The target is a monooxygenase from Rhodobacterales.

Target sequence: MILALVQIPLSGPKRDHDAVAAQSLVSARFFRAVPGLRRKYYLNSEQGGGGVYEFATREDALAWFDGGWADWMQGRFGARPVLTLFDVPVVLDNVAAEVRVDGATVTPDWPEPPDEALARARPGWPLPTADQ

Starting binder sequence: MSEEIFSEEELDKLKEHLKERYKEIAKENGDNTVVMVPYGDLLFFISKGGVLVKPLSKEAREKGKIKVTDEMIEELLKAMDEEGAEAVEDF

Backbone model:
Amino acid sequence: MILALVQIPLSGPKRDHDAVAAQSLVSARFFRAVPGLRRKYYLNSEQGGGGVYEFATREDALAWFDGGWADWMQGRFGARPVLTLFDVPVVLDNVAAEVRVDGATVTPDWPEPPDEALARARPGWPLPTADQ
Amino acid sequence: MSEEIFSEEELDKLKEHLKERYKEIAKENGDNTVVMVPYGDLLFFISKGGVLVKPLSKEAREKGKIKVTDEMIEELLKAMDEEGAEAVEDF
Repeated sequence: MILALVQIPLSGPKRDHDAVAAQSLVSARFFRAVPGLRRKYYLNSEQGGGGVYEFATREDALAWFDGGWADWMQGRFGARPVLTLFDVPVVLDNVAAEVRVDGATVTPDWPEPPDEALARARPGWPLPTADQ
Repeated sequence: MSEEIFSEEELDKLKEHLKERYKEIAKENGDNTVVMVPYGDLLFFISKGGVLVKPLSKEAREKGKIKVTDEMIEELLKAMDEEGAEAVEDF
């Protein structure tokens, strides 16, 4: 799995939240069909915008970011995007209650805490509380 | 026997047609407008930054080149007029 971080350094005030959301929704319709794209976060900040892309493979990520993409983005936003690709060896997913290593769900052999630590912990530790 | 593959020159010709049409759309809708047009296994993004083309299937990606015809050009130009232009607010 590859996580692609795109940062678009924009000067000036932070973009309007509702405007970014509306524009992002328009493009999201088409990103549903992008090969190997599992998840995309559309980002907004005081330092600019960007995206986090979760791709199944490095080949899928490179196919998206190859050829003209950076030039097109620079022409659209007036700033050149910074792309960083990360290998993702481990995912902790508290929503799915899973730990994945290289995309496979595992049951880690975590040590049990000492009794003194358990006595000081909230009830139900280390599991999350309900409705978290 | 391989299929005949159009050159980058033909793709650039297609892009020039789309850029010219975009200028007319932007006159009416503003310079921050983005036009997004699906065509078969391709997705076209047209903006003031130019034309970006991305494959929507692994087969289209693996072929490596886009086959361009006069019919394709006409259909894309028509689709640009029929797809709503999406205005982007300046920041």

Every structure and binding outcome described here comes from a predictive model, and none has been measured.

Round 1 makes the edit L56->Y in a binder loop, where the leucine rests against the target's A33. The edit is predicted to be harmless but no help, so the starting design remains the incumbent. The tyrosine keeps the A33 contact and adds a hydrogen bond to the backbone of target F30, without any net benefit.

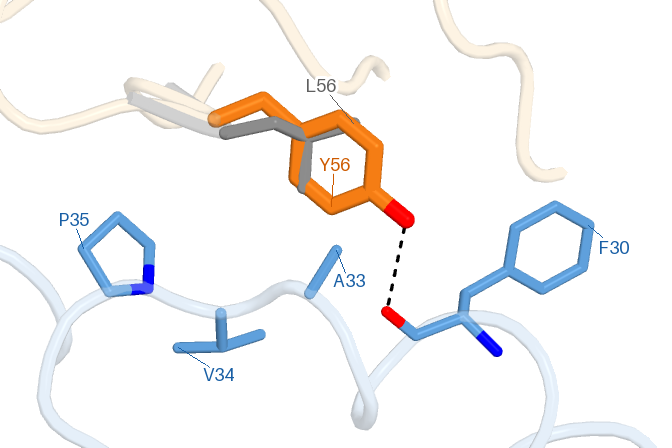
L56->Y beside target F30, A33, V34 and P35, with the old side chain in gray, the new one in orange and target residues in blue. Each close-up shows one of several predicted models, with close polar atoms joined by dashes; the discussion ignores those that don't recur across predictions.

Round 2 tries P38->Q in the binder's first strand, replacing a proline that lies against target F30. The variant is superior by the score and becomes the incumbent. The glutamine only grazes F30, but binder F45 now reaches target F31 and binder L56 reaches target V34. Removing the rigid proline may let the binder settle differently against this hydrophobic patch.

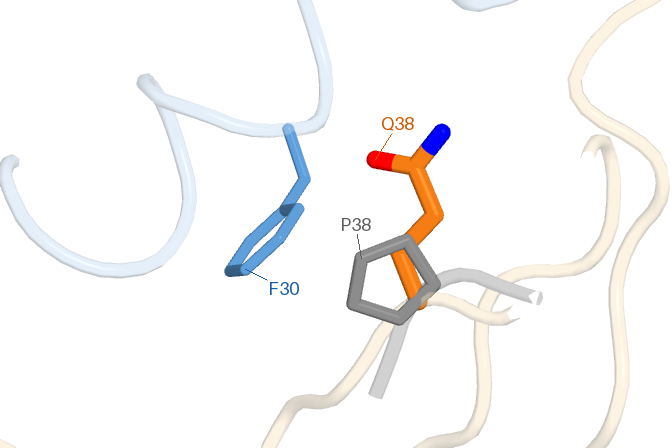
P38->Q beside target F30.

Round 3 combines V51->A/L52->N/E86->Q/E89->R. In the third strand, L52 sits against target G68, W69 and W72, while V51 skims W72. E86 and E89 only brush the target, at V26 and at Q23 and R76 respectively. This is a far poorer predicted binder, and it is dropped. The model cannot place it reliably. Putting a polar amide against the tryptophans is a plausible cause, though no edit is isolated.

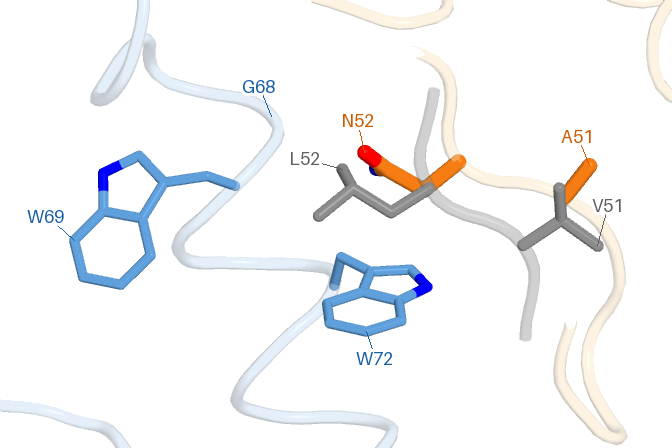
V51->A/L52->N near target G68, W69 and W72.

Round 4 brings G49->K/K54->L/E62->Y/F91->Y. Third-strand K54 leans on target W64 and hydrogen-bonds to its backbone, and E62 sits near the like-charged target E59. G49 and the terminal F91 make glancing contacts around target R76. The combination is predicted to be very harmful, and the incumbent stays. No dependable complex emerges. Leucine cannot supply the lysine's side-chain hydrogen bond, but the other edits may share the blame.

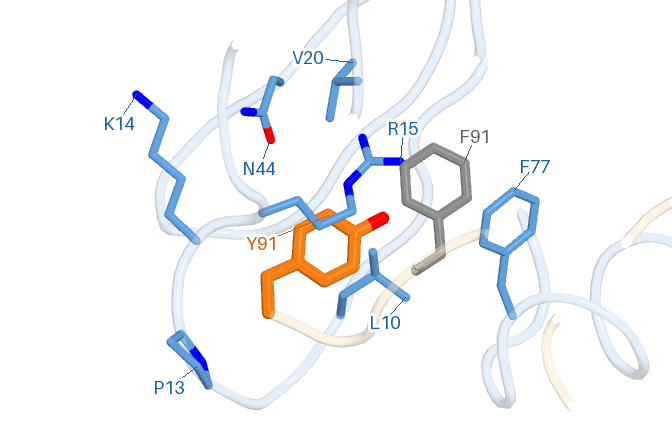
F91->Y, laid onto the earlier pose, near target residues including R15, V20 and F77.

Round 5 tests E89->I in the binder's tail, where the glutamate lightly touches target Q23 and R76. The score is about level, and the edit is not kept. The isoleucine also skims S27 and F77, and binder F91 gains contact with target F31 and W72. These additions from the tail seem to count for little.

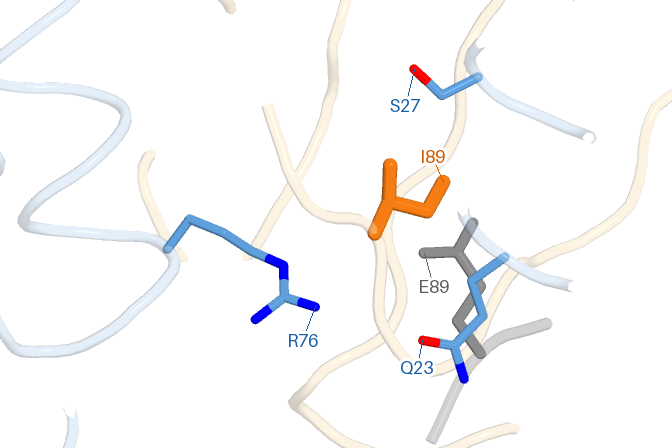
E89->I near target Q23, S27 and R76, with the old binder laid onto the new pose.

Round 6 applies L52->E/L56->I/K58->E/R61->V. L52 covers target G68, W69 and W72, and L56 meets target A33 and V34. In the second helix, K58 touches target P35, while R61 rests on A63 and forms a salt bridge with D60. The variant is far inferior by the score and is discarded. Its placement is too uncertain to read contacts from. A carboxylate against the tryptophans and the loss of the salt bridge could both be costly, but their effects cannot be separated.

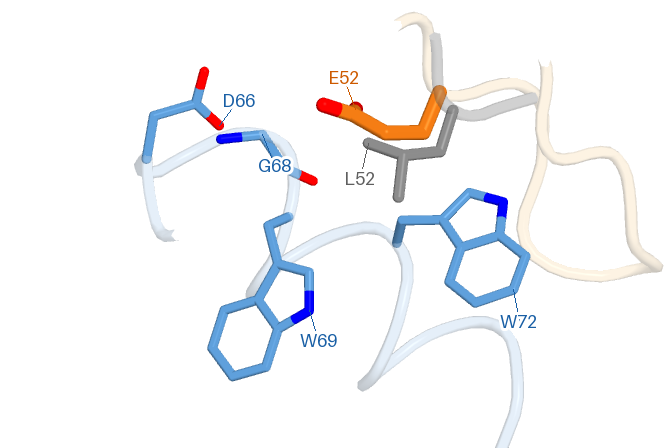
L52->E near target D66, G68, W69 and W72.

Round 7 makes F45->M in the second strand. The phenylalanine lies against target F31, W64 and W72, and its backbone hydrogen-bonds to W72. The edit is predicted to be helpful, giving a new incumbent. Methionine keeps the hydrogen bond and the contacts with W64 and W72, while giving up F31. A flexible hydrophobic chain may fit among these rings more easily than another rigid ring.

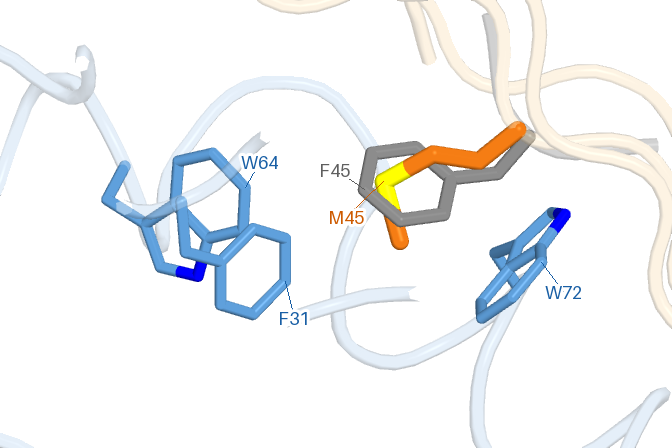
F45->M among target F31, W64 and W72.

Round 8 follows with M45->T, replacing the methionine that touches target W64 and W72. The result is a poorer predicted binder, so methionine stays. Threonine preserves the interactions with W72 but no longer reaches W64. The position seems to need a long, nonpolar side chain to span the tryptophans.

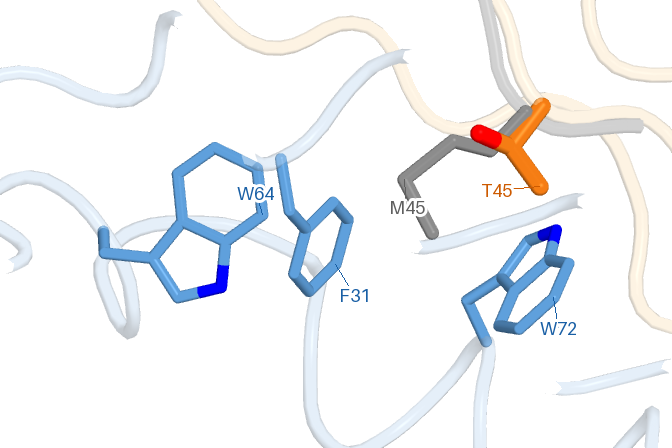
M45->T among target F31, W64 and W72.

Round 9 tries F91->N at the binder's C-terminus, where the ring now rests on target F77. It is inferior by the score and is set aside. The asparagine finds no lasting partner, suggesting that the lost aromatic contact was useful.

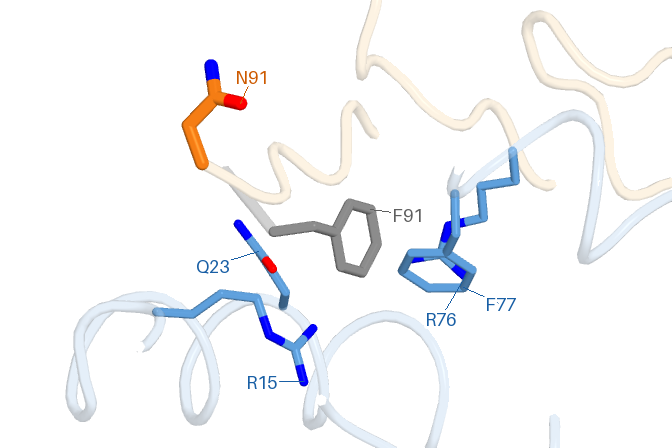
F91->N near target R15, Q23, R76 and F77.

Round 10 puts Y22->W in the first helix, where the tyrosine has no persistent contact with the target. Predicted binding is essentially unchanged, and the incumbent stands. The tryptophan also stays out of the interface, which probably explains the indifference, although binder R61 picks up a salt bridge to target E59.

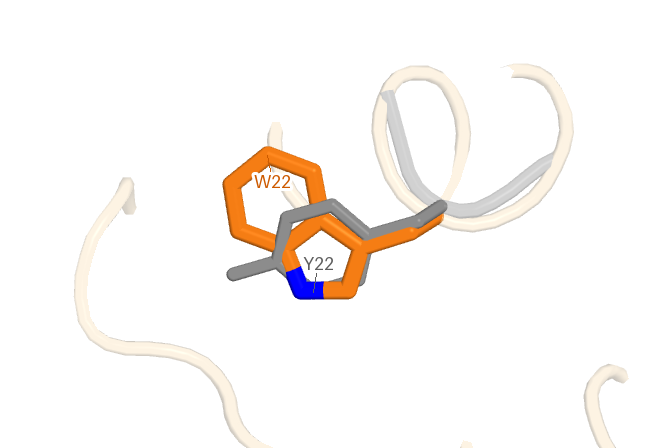
Y22->W, with no target residue close enough to draw.

Round 11 combines S47->P/G49->K/K54->R/L56->K. In the loop after the second strand, S47 contacts target W72 and R76, and G49 lies at their fringe. K54 rests on target W64 and hydrogen-bonds to the backbone of A63, W64 and D66, while L56 meets target A33 and V34. The set is predicted to be severely harmful and is rejected. With no trustworthy docking, this round alone cannot say which edit is responsible.

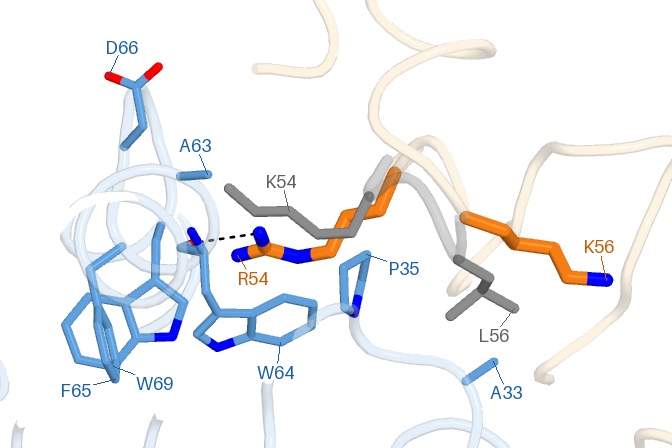
K54->R/L56->K near target residues including A33, A63, W64 and D66.

Round 12 takes S47->P alone, changing the serine beside target W72 and R76. It too is far inferior by the score and is dropped. Again the model finds no convincing arrangement, so this edit would suffice to explain the previous round. Proline restricts the backbone and removes its amide hydrogen. That may distort the turn between binder M45 and G50, whose backbones hydrogen-bond to target W72.

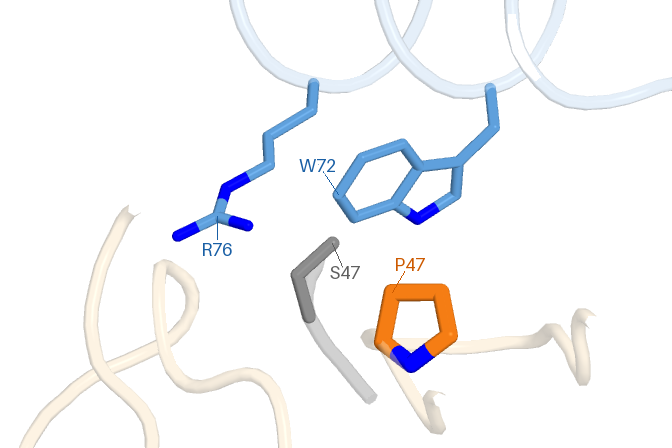
S47->P beside target W72 and R76.

Round 13 makes V34->G in a binder loop, where the valine touches target W72 and R76. The edit is predicted to be neutral and is not adopted. Glycine keeps only a faint contact with R76, while binder N32 gains a backbone hydrogen bond to that arginine. Either this compensates or the valine contributes little.

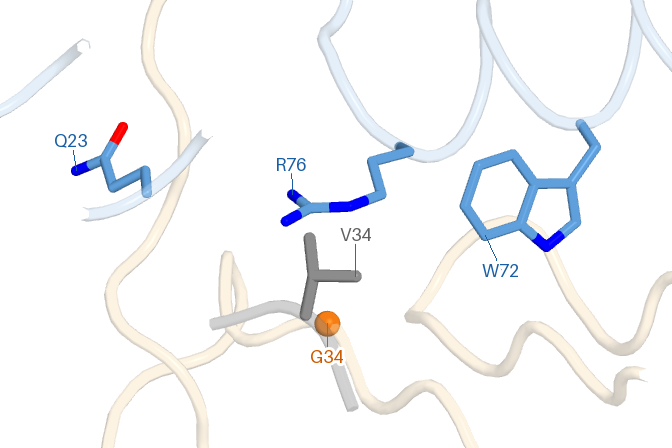
Binder V34->G near target Q23, W72 and R76.

Round 14 tests K54->F, replacing the lysine that lies on target W64 and bonds to the backbone of A63, W64 and D66. This is a much poorer predicted binder, and the lysine stays. The ring still touches W64, but the hydrogen bonds vanish and binder M45 loses its own W64 contact. The likely lesson is that exposed backbone carbonyls need a donor, which hydrophobic bulk cannot replace.

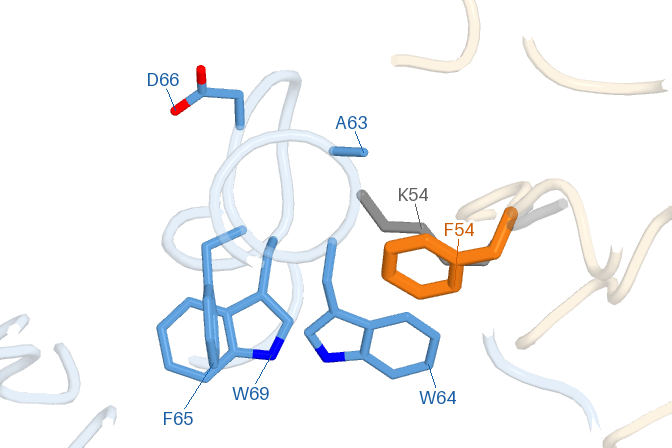
K54->F beside target A63, W64, F65, D66 and W69.

Round 15 introduces S2->R at the start of the first helix, where the serine grazes target G67. The score hardly moves, leaving the incumbent in place. The arginine makes the same marginal contact and finds no acidic partner, so its charge apparently goes unused.

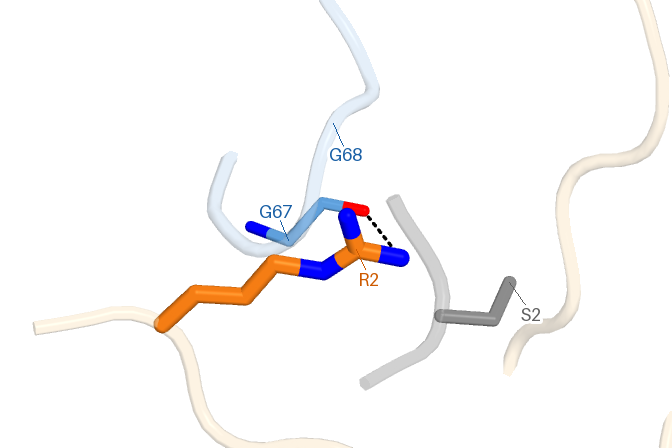
S2->R near target G67 and G68, with the old binder laid onto the new pose.

Round 16 tries L56->F, where the leucine sits against target A33 and V34. The edit is predicted to be strongly harmful and is not kept. Phenylalanine retains those contacts and adds F30, while binder Q38 loses F30. Size alone is an unlikely explanation, since tyrosine was tolerated on the starting design. Its hydrogen bond may have offset the cost of a ring, or the intervening edits may have changed the fit.

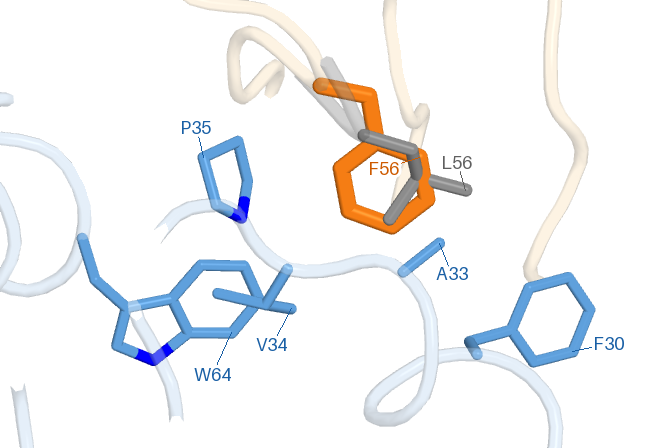
L56->F near target F30, A33, V34, P35 and W64.

Round 17 makes F91->D, replacing the ring that lies on target F77. The variant is inferior by the score, and the incumbent holds. Like asparagine, aspartate makes no stable contact, which supports a preference for a hydrophobic residue here.

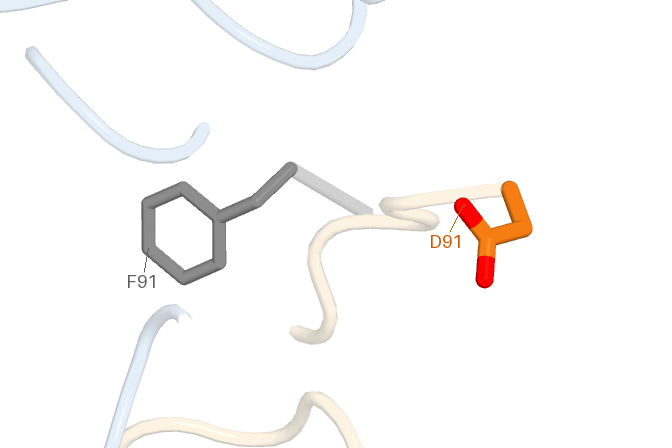
F91->D, with the old binder laid onto the new pose and no target residue close enough to draw.

Round 18 combines V35->I/P55->A/K67->E/E89->K. First-strand V35 and the loop residue K67 have no regular contact with the target, while P55 skims target P35 and E89 skims Q23. The variant is a better predicted binder and becomes the incumbent. Of the new residues, only A55 touches the target, and lightly. Elsewhere, binder M45 gains target F31 and binder R61 gains a salt bridge to E59. The benefit is probably indirect, and no single edit can claim it.

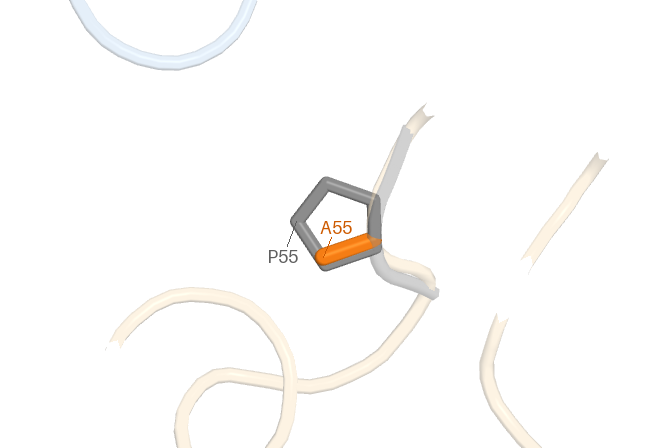
P55->A, with no target residue close enough to draw.

That incumbent is the best design overall, carrying V35->I/P38->Q/F45->M/P55->A/K67->E/E89->K. It is a far better predicted binder than the start, and its interface is modelled with confidence.

Final binder sequence: MSEEIFSEEELDKLKEHLKERYKEIAKENGDNTVIMVQYGDLLFMISKGGVLVKALSKEAREKGKIEVTDEMIEELLKAMDEEGAEAVKDF

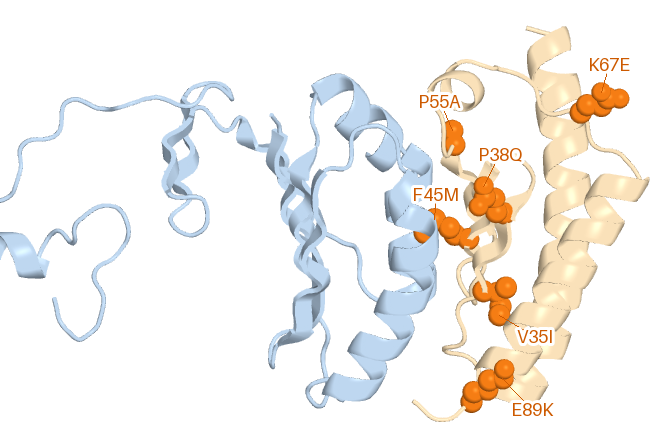
The final complex, with the target in pale blue, the binder in pale orange and side chains that differ from the start as orange spheres.

The predictions favor a binder that covers the target's aromatic patch of F30, F31, W64, W69 and W72 with flexible hydrophobic side chains. Binder M36, L43, M45 and L52 do this, and at position 45 methionine is preferred to both phenylalanine and threonine. Glutamine is preferred to proline at binder position 38, and leucine suits position 56, beside target A33 and V34.

Around that patch, the modelled interface has polar anchors. The backbones of binder M45 and G50 hydrogen-bond to target W72, and binder K54 donates to the backbone of W64. Binder R61 pairs with target E59 and D60, and binder E83 with target R29, though neither pairing is tested alone.

The predictions argue against proline at binder position 47, phenylalanine at 54 or 56, and small polar residues at 91, even though F91 is not among the final design's main contacts. Polar replacements for L52 are suspect, but appear only alongside other edits. The single edits tried at binder positions 2, 22, 34 and 89 make little predicted difference.